User: Which surface of ThiS, the sulfur carrier protein from Mucispirillum, does this antibody Fv cover?

Target: MNVKINGENHTFNDNITLENIIKELNITINSIVAEVNGQVITKEKFSNTVIKDNDVIELIKFVGGG

Starting antibody: VH: QVQLQESGPGLVKPSETLSLTCTVSGGSISGGSRIWGWIRQPPGKGLEWIGSILSIGLPSYNPSLKSRVTISVDTSKNQFSLKMNSMTAADTAVYYCARLENVRSALNRNTLTQIFKYWGQGTLVTVSS VL: QSALTQPPSVSGAPGQRVAISCTGSSANIGAGNDVHWYQQLPRTAPKLLIYGVNKRPSGVPDRFSGSQSGTSASLVITGLQPEDEADYFCQSVDDSLDSDVFGTGTKVTVL

Expert: It covers the target's C-terminal strand and tail, from Ile60 to Gly64, along with Ile27, Ser31 and Val40. All structures and binding outcomes here are computational estimates, not measurements. Numbering runs sequentially along each chain.

User: What do heavy-chain Ile56His, Leu58Trp, Pro59Leu and Ser60Tyr do in CDR-H2?

Expert: Together they are predicted to diminish binding. His56 still meets target Val40, but Trp58 leaves target Phe62 for Val40 and Thr42, and Tyr60 loses serine's hydrogen bond to the target's Val63 backbone. The antibody shifts, and heavy-chain Ile35 and Leu54 also leave Phe62. The starting design remains the current lead.

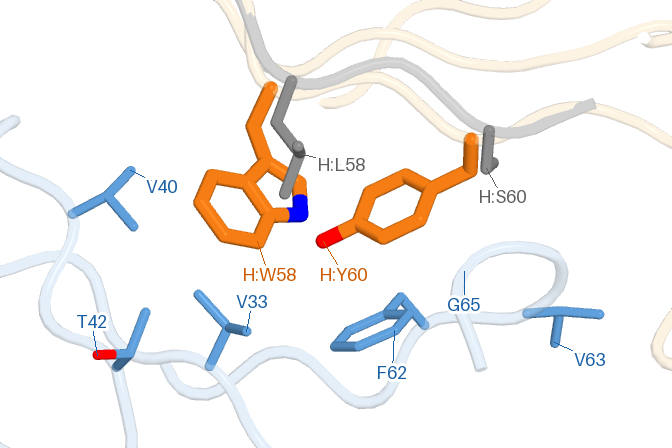
Heavy-chain Ser60Tyr and Leu58Trp near target Val40, Thr42 and Phe62, with old side chains gray, new ones orange and target residues blue. The close-ups each come from a single predicted structure, whose polar contacts are dashed; the description keeps to bonds found in a majority of the models.

User: And heavy-chain Ser60Gln with Thr113Tyr?

Expert: This pair is predicted to diminish binding sharply. Ser60 sat against the target's tail, while Thr113 had no stable contact. The new complex cannot be placed reliably, so contacts offer no explanation.

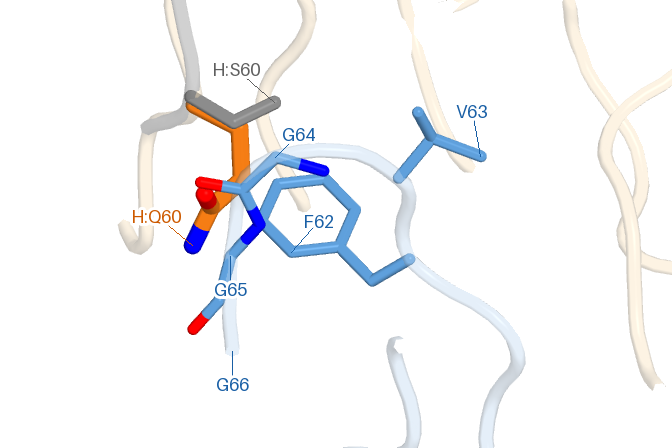
Heavy-chain Ser60Gln, overlaid on the earlier pose, beside target Phe62 to Gly66.

User: What about heavy-chain Thr111Met in CDR-H3?

Expert: It is predicted to boost binding, and becomes the current lead. Threonine reached only target Ile27, whereas methionine also reaches Ile29, Ile32, Leu59, Ile60 and Lys61. Its flexible length probably suits this largely hydrophobic patch. Elsewhere, heavy-chain Arg109 gains a salt bridge to target Glu8, while heavy-chain Asn102 releases Lys61.

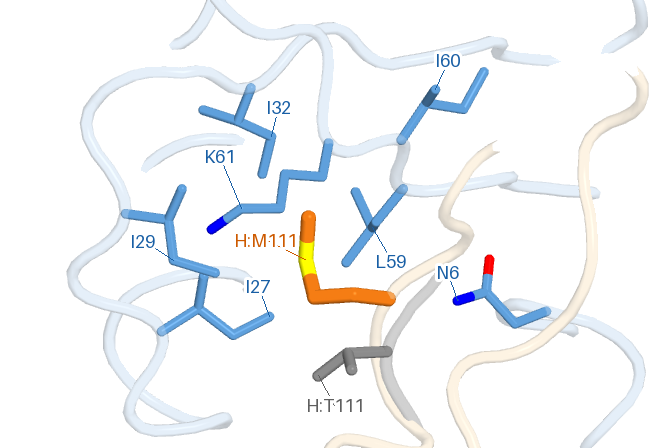
Heavy-chain Thr111Met among target Ile27, Ile29, Ile32 and Leu59.

User: How does heavy-chain Ser33Lys fare in CDR-H1?

Expert: Predicted binding diminishes. Lysine forms a salt bridge with target Glu58, but the backbone hydrogen bond to target Glu35 goes, as does some packing elsewhere. The new charge pair apparently cannot repay those losses.

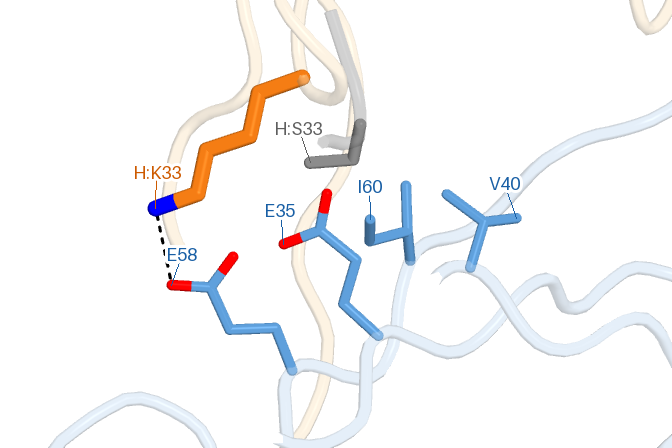
Heavy-chain Ser33Lys near target Glu35 and Glu58.

User: And heavy-chain Arg104Tyr in CDR-H3?

Expert: That is predicted to diminish binding. Arginine paired with target Glu8 and hydrogen-bonded to the Asn6 backbone; tyrosine only grazes Asn6. Heavy-chain Arg109 loses its salt bridge too, suggesting that this acidic spot favors positive partners.

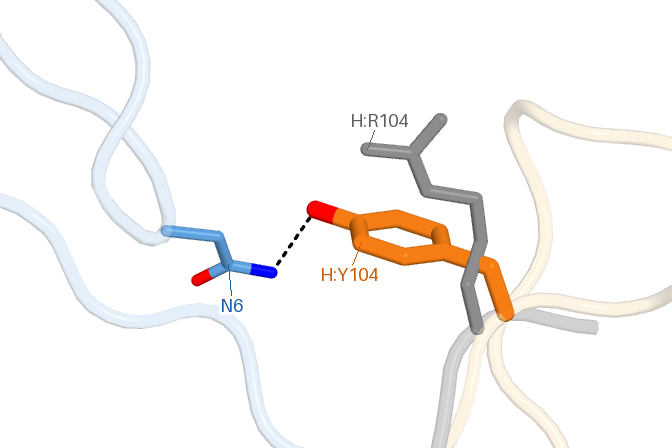
Heavy-chain Arg104Tyr beside target Asn6.

User: What happens with heavy-chain Ser52Asp in CDR-H2?

Expert: Binding is predicted to diminish greatly. Serine lay at the edge of target Phe62. A charge may be costly beside that nonpolar ring, but there is no dependable model of the new complex to confirm this.

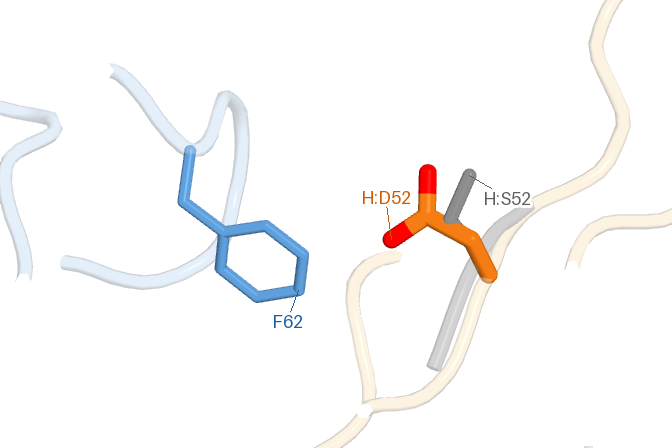
Heavy-chain Ser52Asp, overlaid on the earlier pose, beside target Phe62.

User: How about heavy-chain Asn110Phe with Met111Ile?

Expert: The pair is predicted to boost binding, making this design the current lead. Phe110 keeps the backbone hydrogen bond to target Asn6 and extends its packing from Ile27 to His10 and Leu25. Ile111 retains only target Lys61 among methionine's partners. The ring plausibly outweighs that loss, though the changes are not separated here.

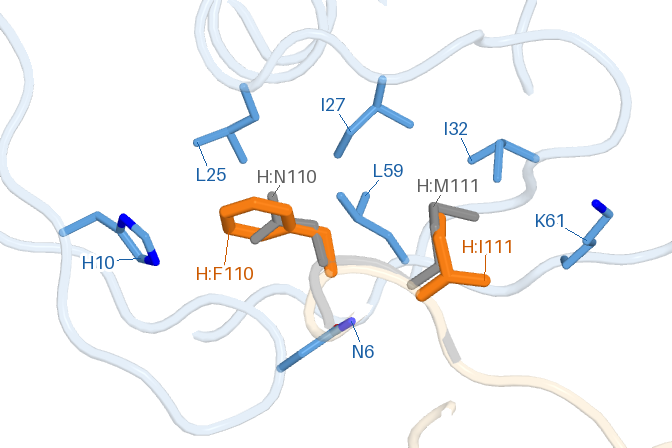
Heavy-chain Asn110Phe and Met111Ile near target His10, Leu25, Ile27 and Lys61.

User: What of heavy-chain Leu54Lys, Ser60Thr and Phe110Leu, plus light-chain Asn33Gln?

Expert: They are predicted to diminish binding severely. Lys54 trades packing against target Val33 and Phe62 for a salt bridge with Glu35. Leu110 loses target His10 and Ile27, and Gln33 in CDR-L1 loses the hydrogen bond to target Lys61. The antibody shifts, with heavy-chain Ile35, Leu58 and Thr60 all off Phe62, so lost hydrophobic contact is a likely cause.

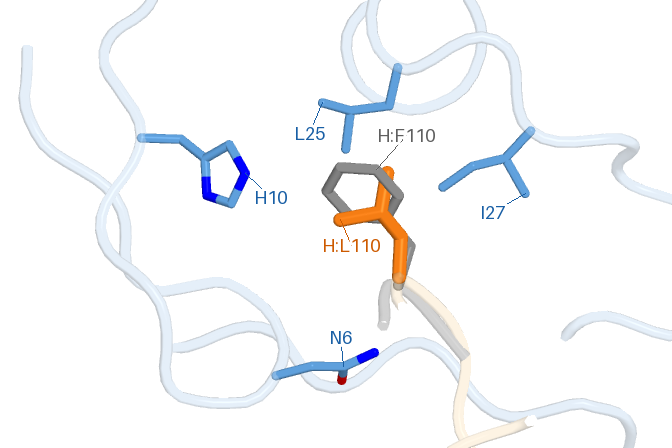
Heavy-chain Phe110Leu near target His10, Leu25 and Ile27.

User: And heavy-chain Phe110Thr alone?

Expert: Expected binding diminishes. The backbone hydrogen bond to target Asn6 survives, but contact with His10, Leu25 and Ile27 disappears. This isolates the side chain's contribution: threonine seems too small to span the patch.

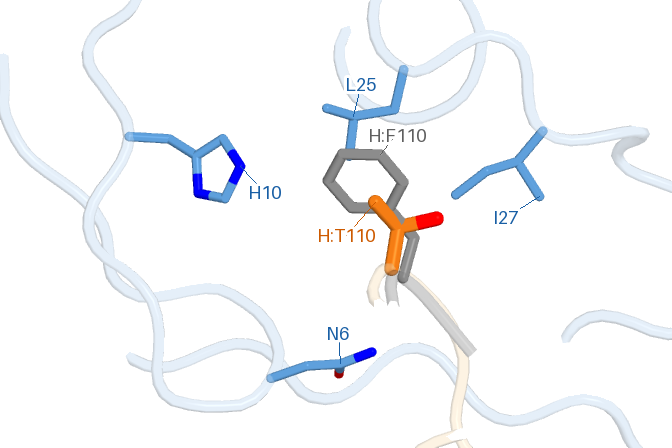
Heavy-chain Phe110Thr near target Asn6, His10, Leu25 and Ile27.

User: What do heavy-chain Ser33Arg and Ser60Trp do?

Expert: They are predicted to diminish binding. Arg33 exchanges hydrogen bonding with target Glu35 for a salt bridge to Glu58, much as lysine did. Trp60 spreads onto target Val33 but gives up the hydrogen bond to Val63. Heavy-chain Leu58 also leaves target Phe62, perhaps through crowding.

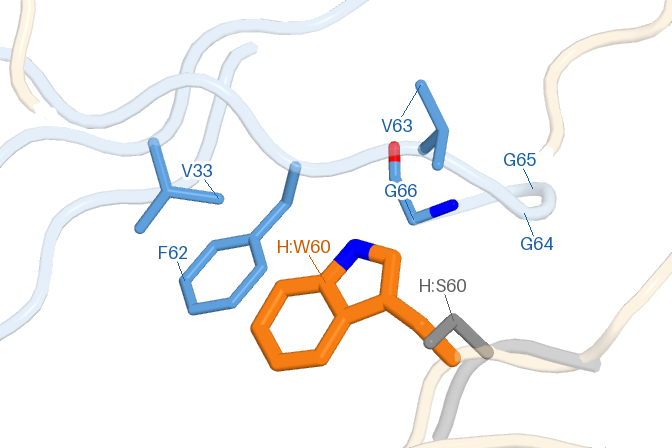
Heavy-chain Ser60Trp near target Val33, Phe62 and Val63.

User: How about heavy-chain Ser33Thr, Leu54Ile and Leu58Trp with light-chain Val93Thr?

Expert: Predicted binding is about the same, so the current lead stays. Thr33 rests against target Glu35 and Ile60 without serine's hydrogen bonds. Ile54 keeps target Phe62 but loses Val33, Trp58 moves to target Thr42, and Thr93 still meets target Val63. Gains and losses may cancel.

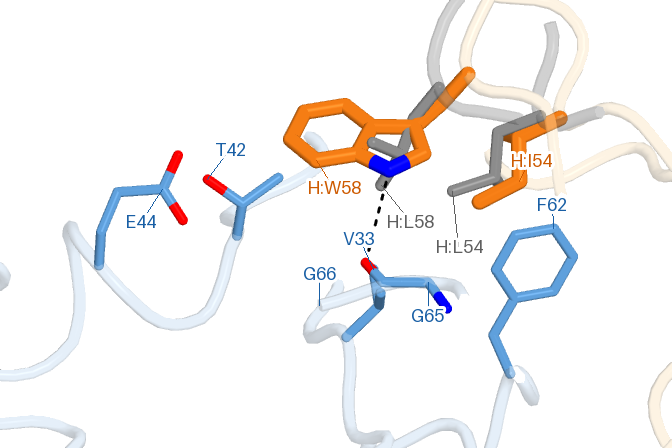
Heavy-chain Leu58Trp and Leu54Ile near target Val33, Thr42 and Phe62.

User: And heavy-chain Ser60Ala, Phe110Tyr and Thr113Ile with light-chain Asp100Asn?

Expert: This design is predicted to boost binding and takes over as the current lead. Ala60 stays against target Phe62 and Gly64 without the hydrogen bond to Val63. Tyr110 covers the same patch as phenylalanine but loses the backbone bond to target Asn6. Ile113 and Asn100 only brush target Lys61 and Val63, respectively. These contacts do not explain the gain, and no single change can be credited.

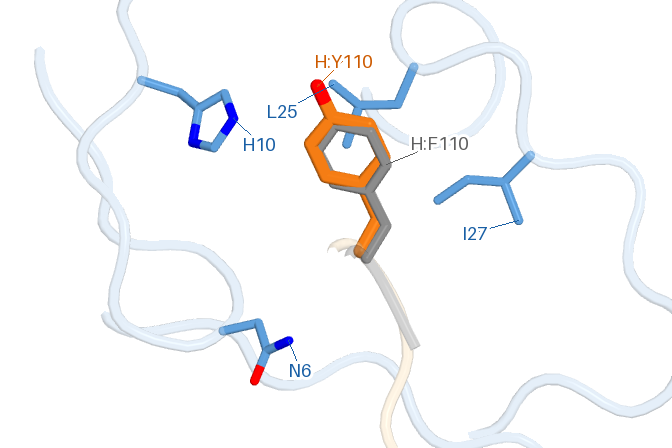
Heavy-chain Phe110Tyr near target His10, Leu25 and Ile27.

User: What about heavy-chain Ile56Gly and Asn102Phe with light-chain Val93Arg and Asp98Pro?

Expert: The combination is predicted to diminish binding steeply. Phe102 gains packing against target Ile60, but Gly56 has no side chain to reach target Val40. In CDR-L3, Arg93 brings a positive charge close to target Lys61, probably causing repulsion, and Pro98 loses the hydrogen bonds to target Ser31 and Gly64.

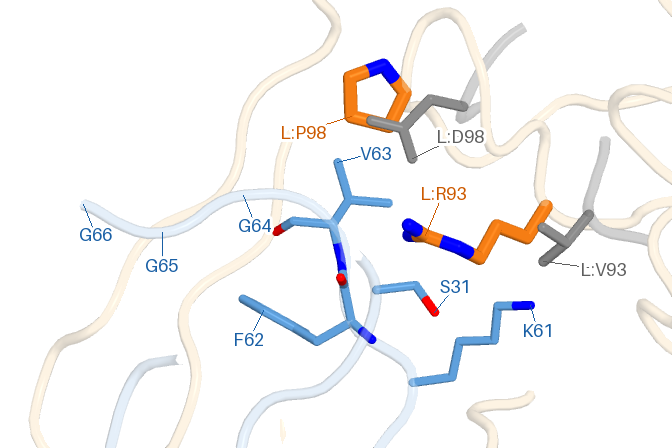
Light-chain Val93Arg and Asp98Pro near target Ser31, Lys61 and Val63.

User: What does heavy-chain Ser33Thr do by itself?

Expert: It leaves predicted binding essentially unchanged and is not kept. Serine only skims target Glu35, Val40 and Ile60 in the current lead. Threonine's extra methyl group brings closer contact with Glu35 and Ile60, apparently to little effect.

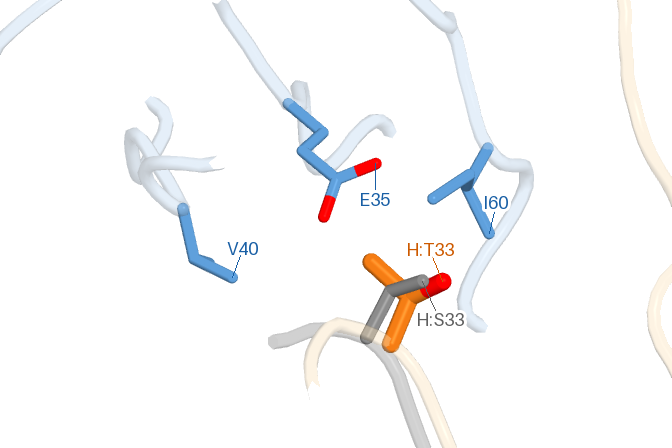
Heavy-chain Ser33Thr near target Glu35, Val40 and Ile60.

User: And light-chain Asp98Tyr?

Expert: Computed binding holds about level, and aspartate stays. Tyrosine gives up the hydrogen bonds to target Ser31 and Gly64 and scarcely meets the tail. Those bonds may be worth little, perhaps because water competes for them.

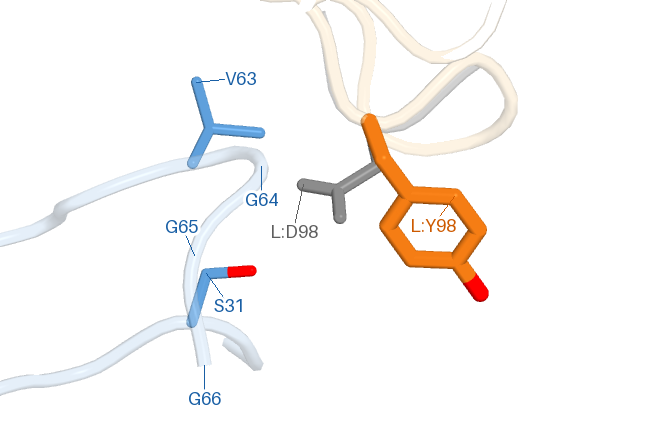
Light-chain Asp98Tyr near target Ser31, Val63 and Gly64.

User: How does heavy-chain Ile56Val fare?

Expert: Little difference in binding is predicted, so the current lead stands. Valine meets target Val40 as isoleucine does, suggesting that a slightly shorter hydrophobic side chain suffices.

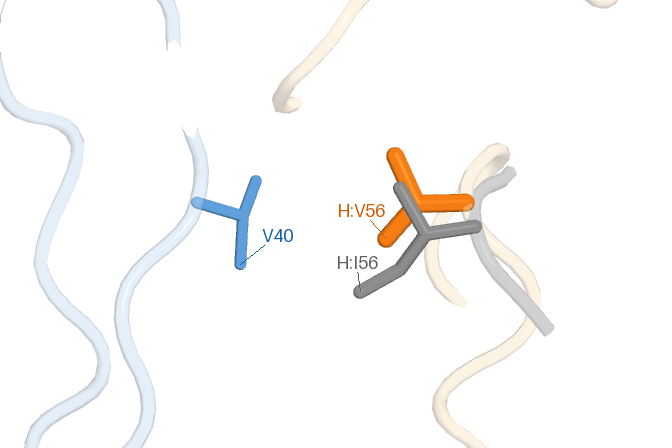
Heavy-chain Ile56Val beside target Val40.

User: What about heavy-chain Leu112Pro in CDR-H3?

Expert: It is predicted to diminish binding greatly. Leucine's backbone hydrogen-bonds to the backbone of target Leu59 and Lys61, like an added strand, while its side chain lies against Asn6, Glu58 and Ile60. Proline touches Leu59 and Ile60 but loses that pairing, probably because it lacks an amide hydrogen and constrains the backbone.

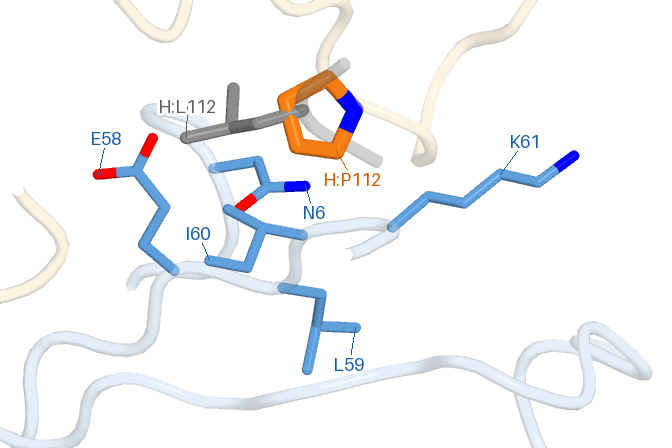
Heavy-chain Leu112Pro near target Leu59, Ile60 and Lys61.

User: Which design is best overall?

Expert: The one carrying heavy-chain Ser60Ala, Asn110Tyr, Thr111Ile and Thr113Ile with light-chain Asp100Asn. Together these changes are predicted to boost binding greatly over the start.

Its sequence: VH: QVQLQESGPGLVKPSETLSLTCTVSGGSISGGSRIWGWIRQPPGKGLEWIGSILSIGLPAYNPSLKSRVTISVDTSKNQFSLKMNSMTAADTAVYYCARLENVRSALNRYILIQIFKYWGQGTLVTVSS VL: QSALTQPPSVSGAPGQRVAISCTGSSANIGAGNDVHWYQQLPRTAPKLLIYGVNKRPSGVPDRFSGSQSGTSASLVITGLQPEDEADYFCQSVDDSLDSNVFGTGTKVTVL

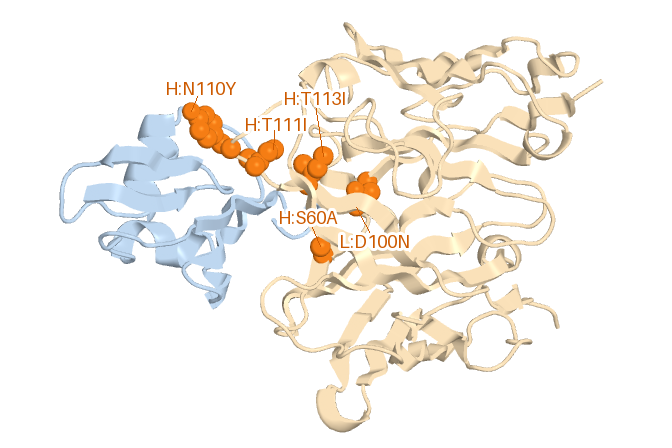
The whole final complex, with the target pale blue, the antibody pale orange and changed side chains as orange spheres.

User: So what does this target want from a binder?

Expert: The predictions favor a CDR-H3 that pairs with the target's last strand through heavy-chain Leu112. Nearby, they favor an aromatic ring at heavy-chain 110 over target His10, Leu25 and Ile27, a hydrophobic side chain at heavy-chain 111, and heavy-chain Arg104 and Arg109 facing target Glu8.

Target Phe62 appears best surrounded by heavy-chain Ile35, Leu54 and Leu58, with a small residue at heavy-chain 60, although that position never changes alone. Light-chain Asn33 and Asp95 give target Lys61 polar partners. Valine at heavy-chain 56 and tyrosine at light-chain 98 are tolerated.

The predictions disfavor proline at heavy-chain 112, aspartate at heavy-chain 52 and long positive side chains at heavy-chain 33. Designs with combined changes also caution against placing positive charge beside target Lys61, or trading the packing around Phe62 for a salt bridge.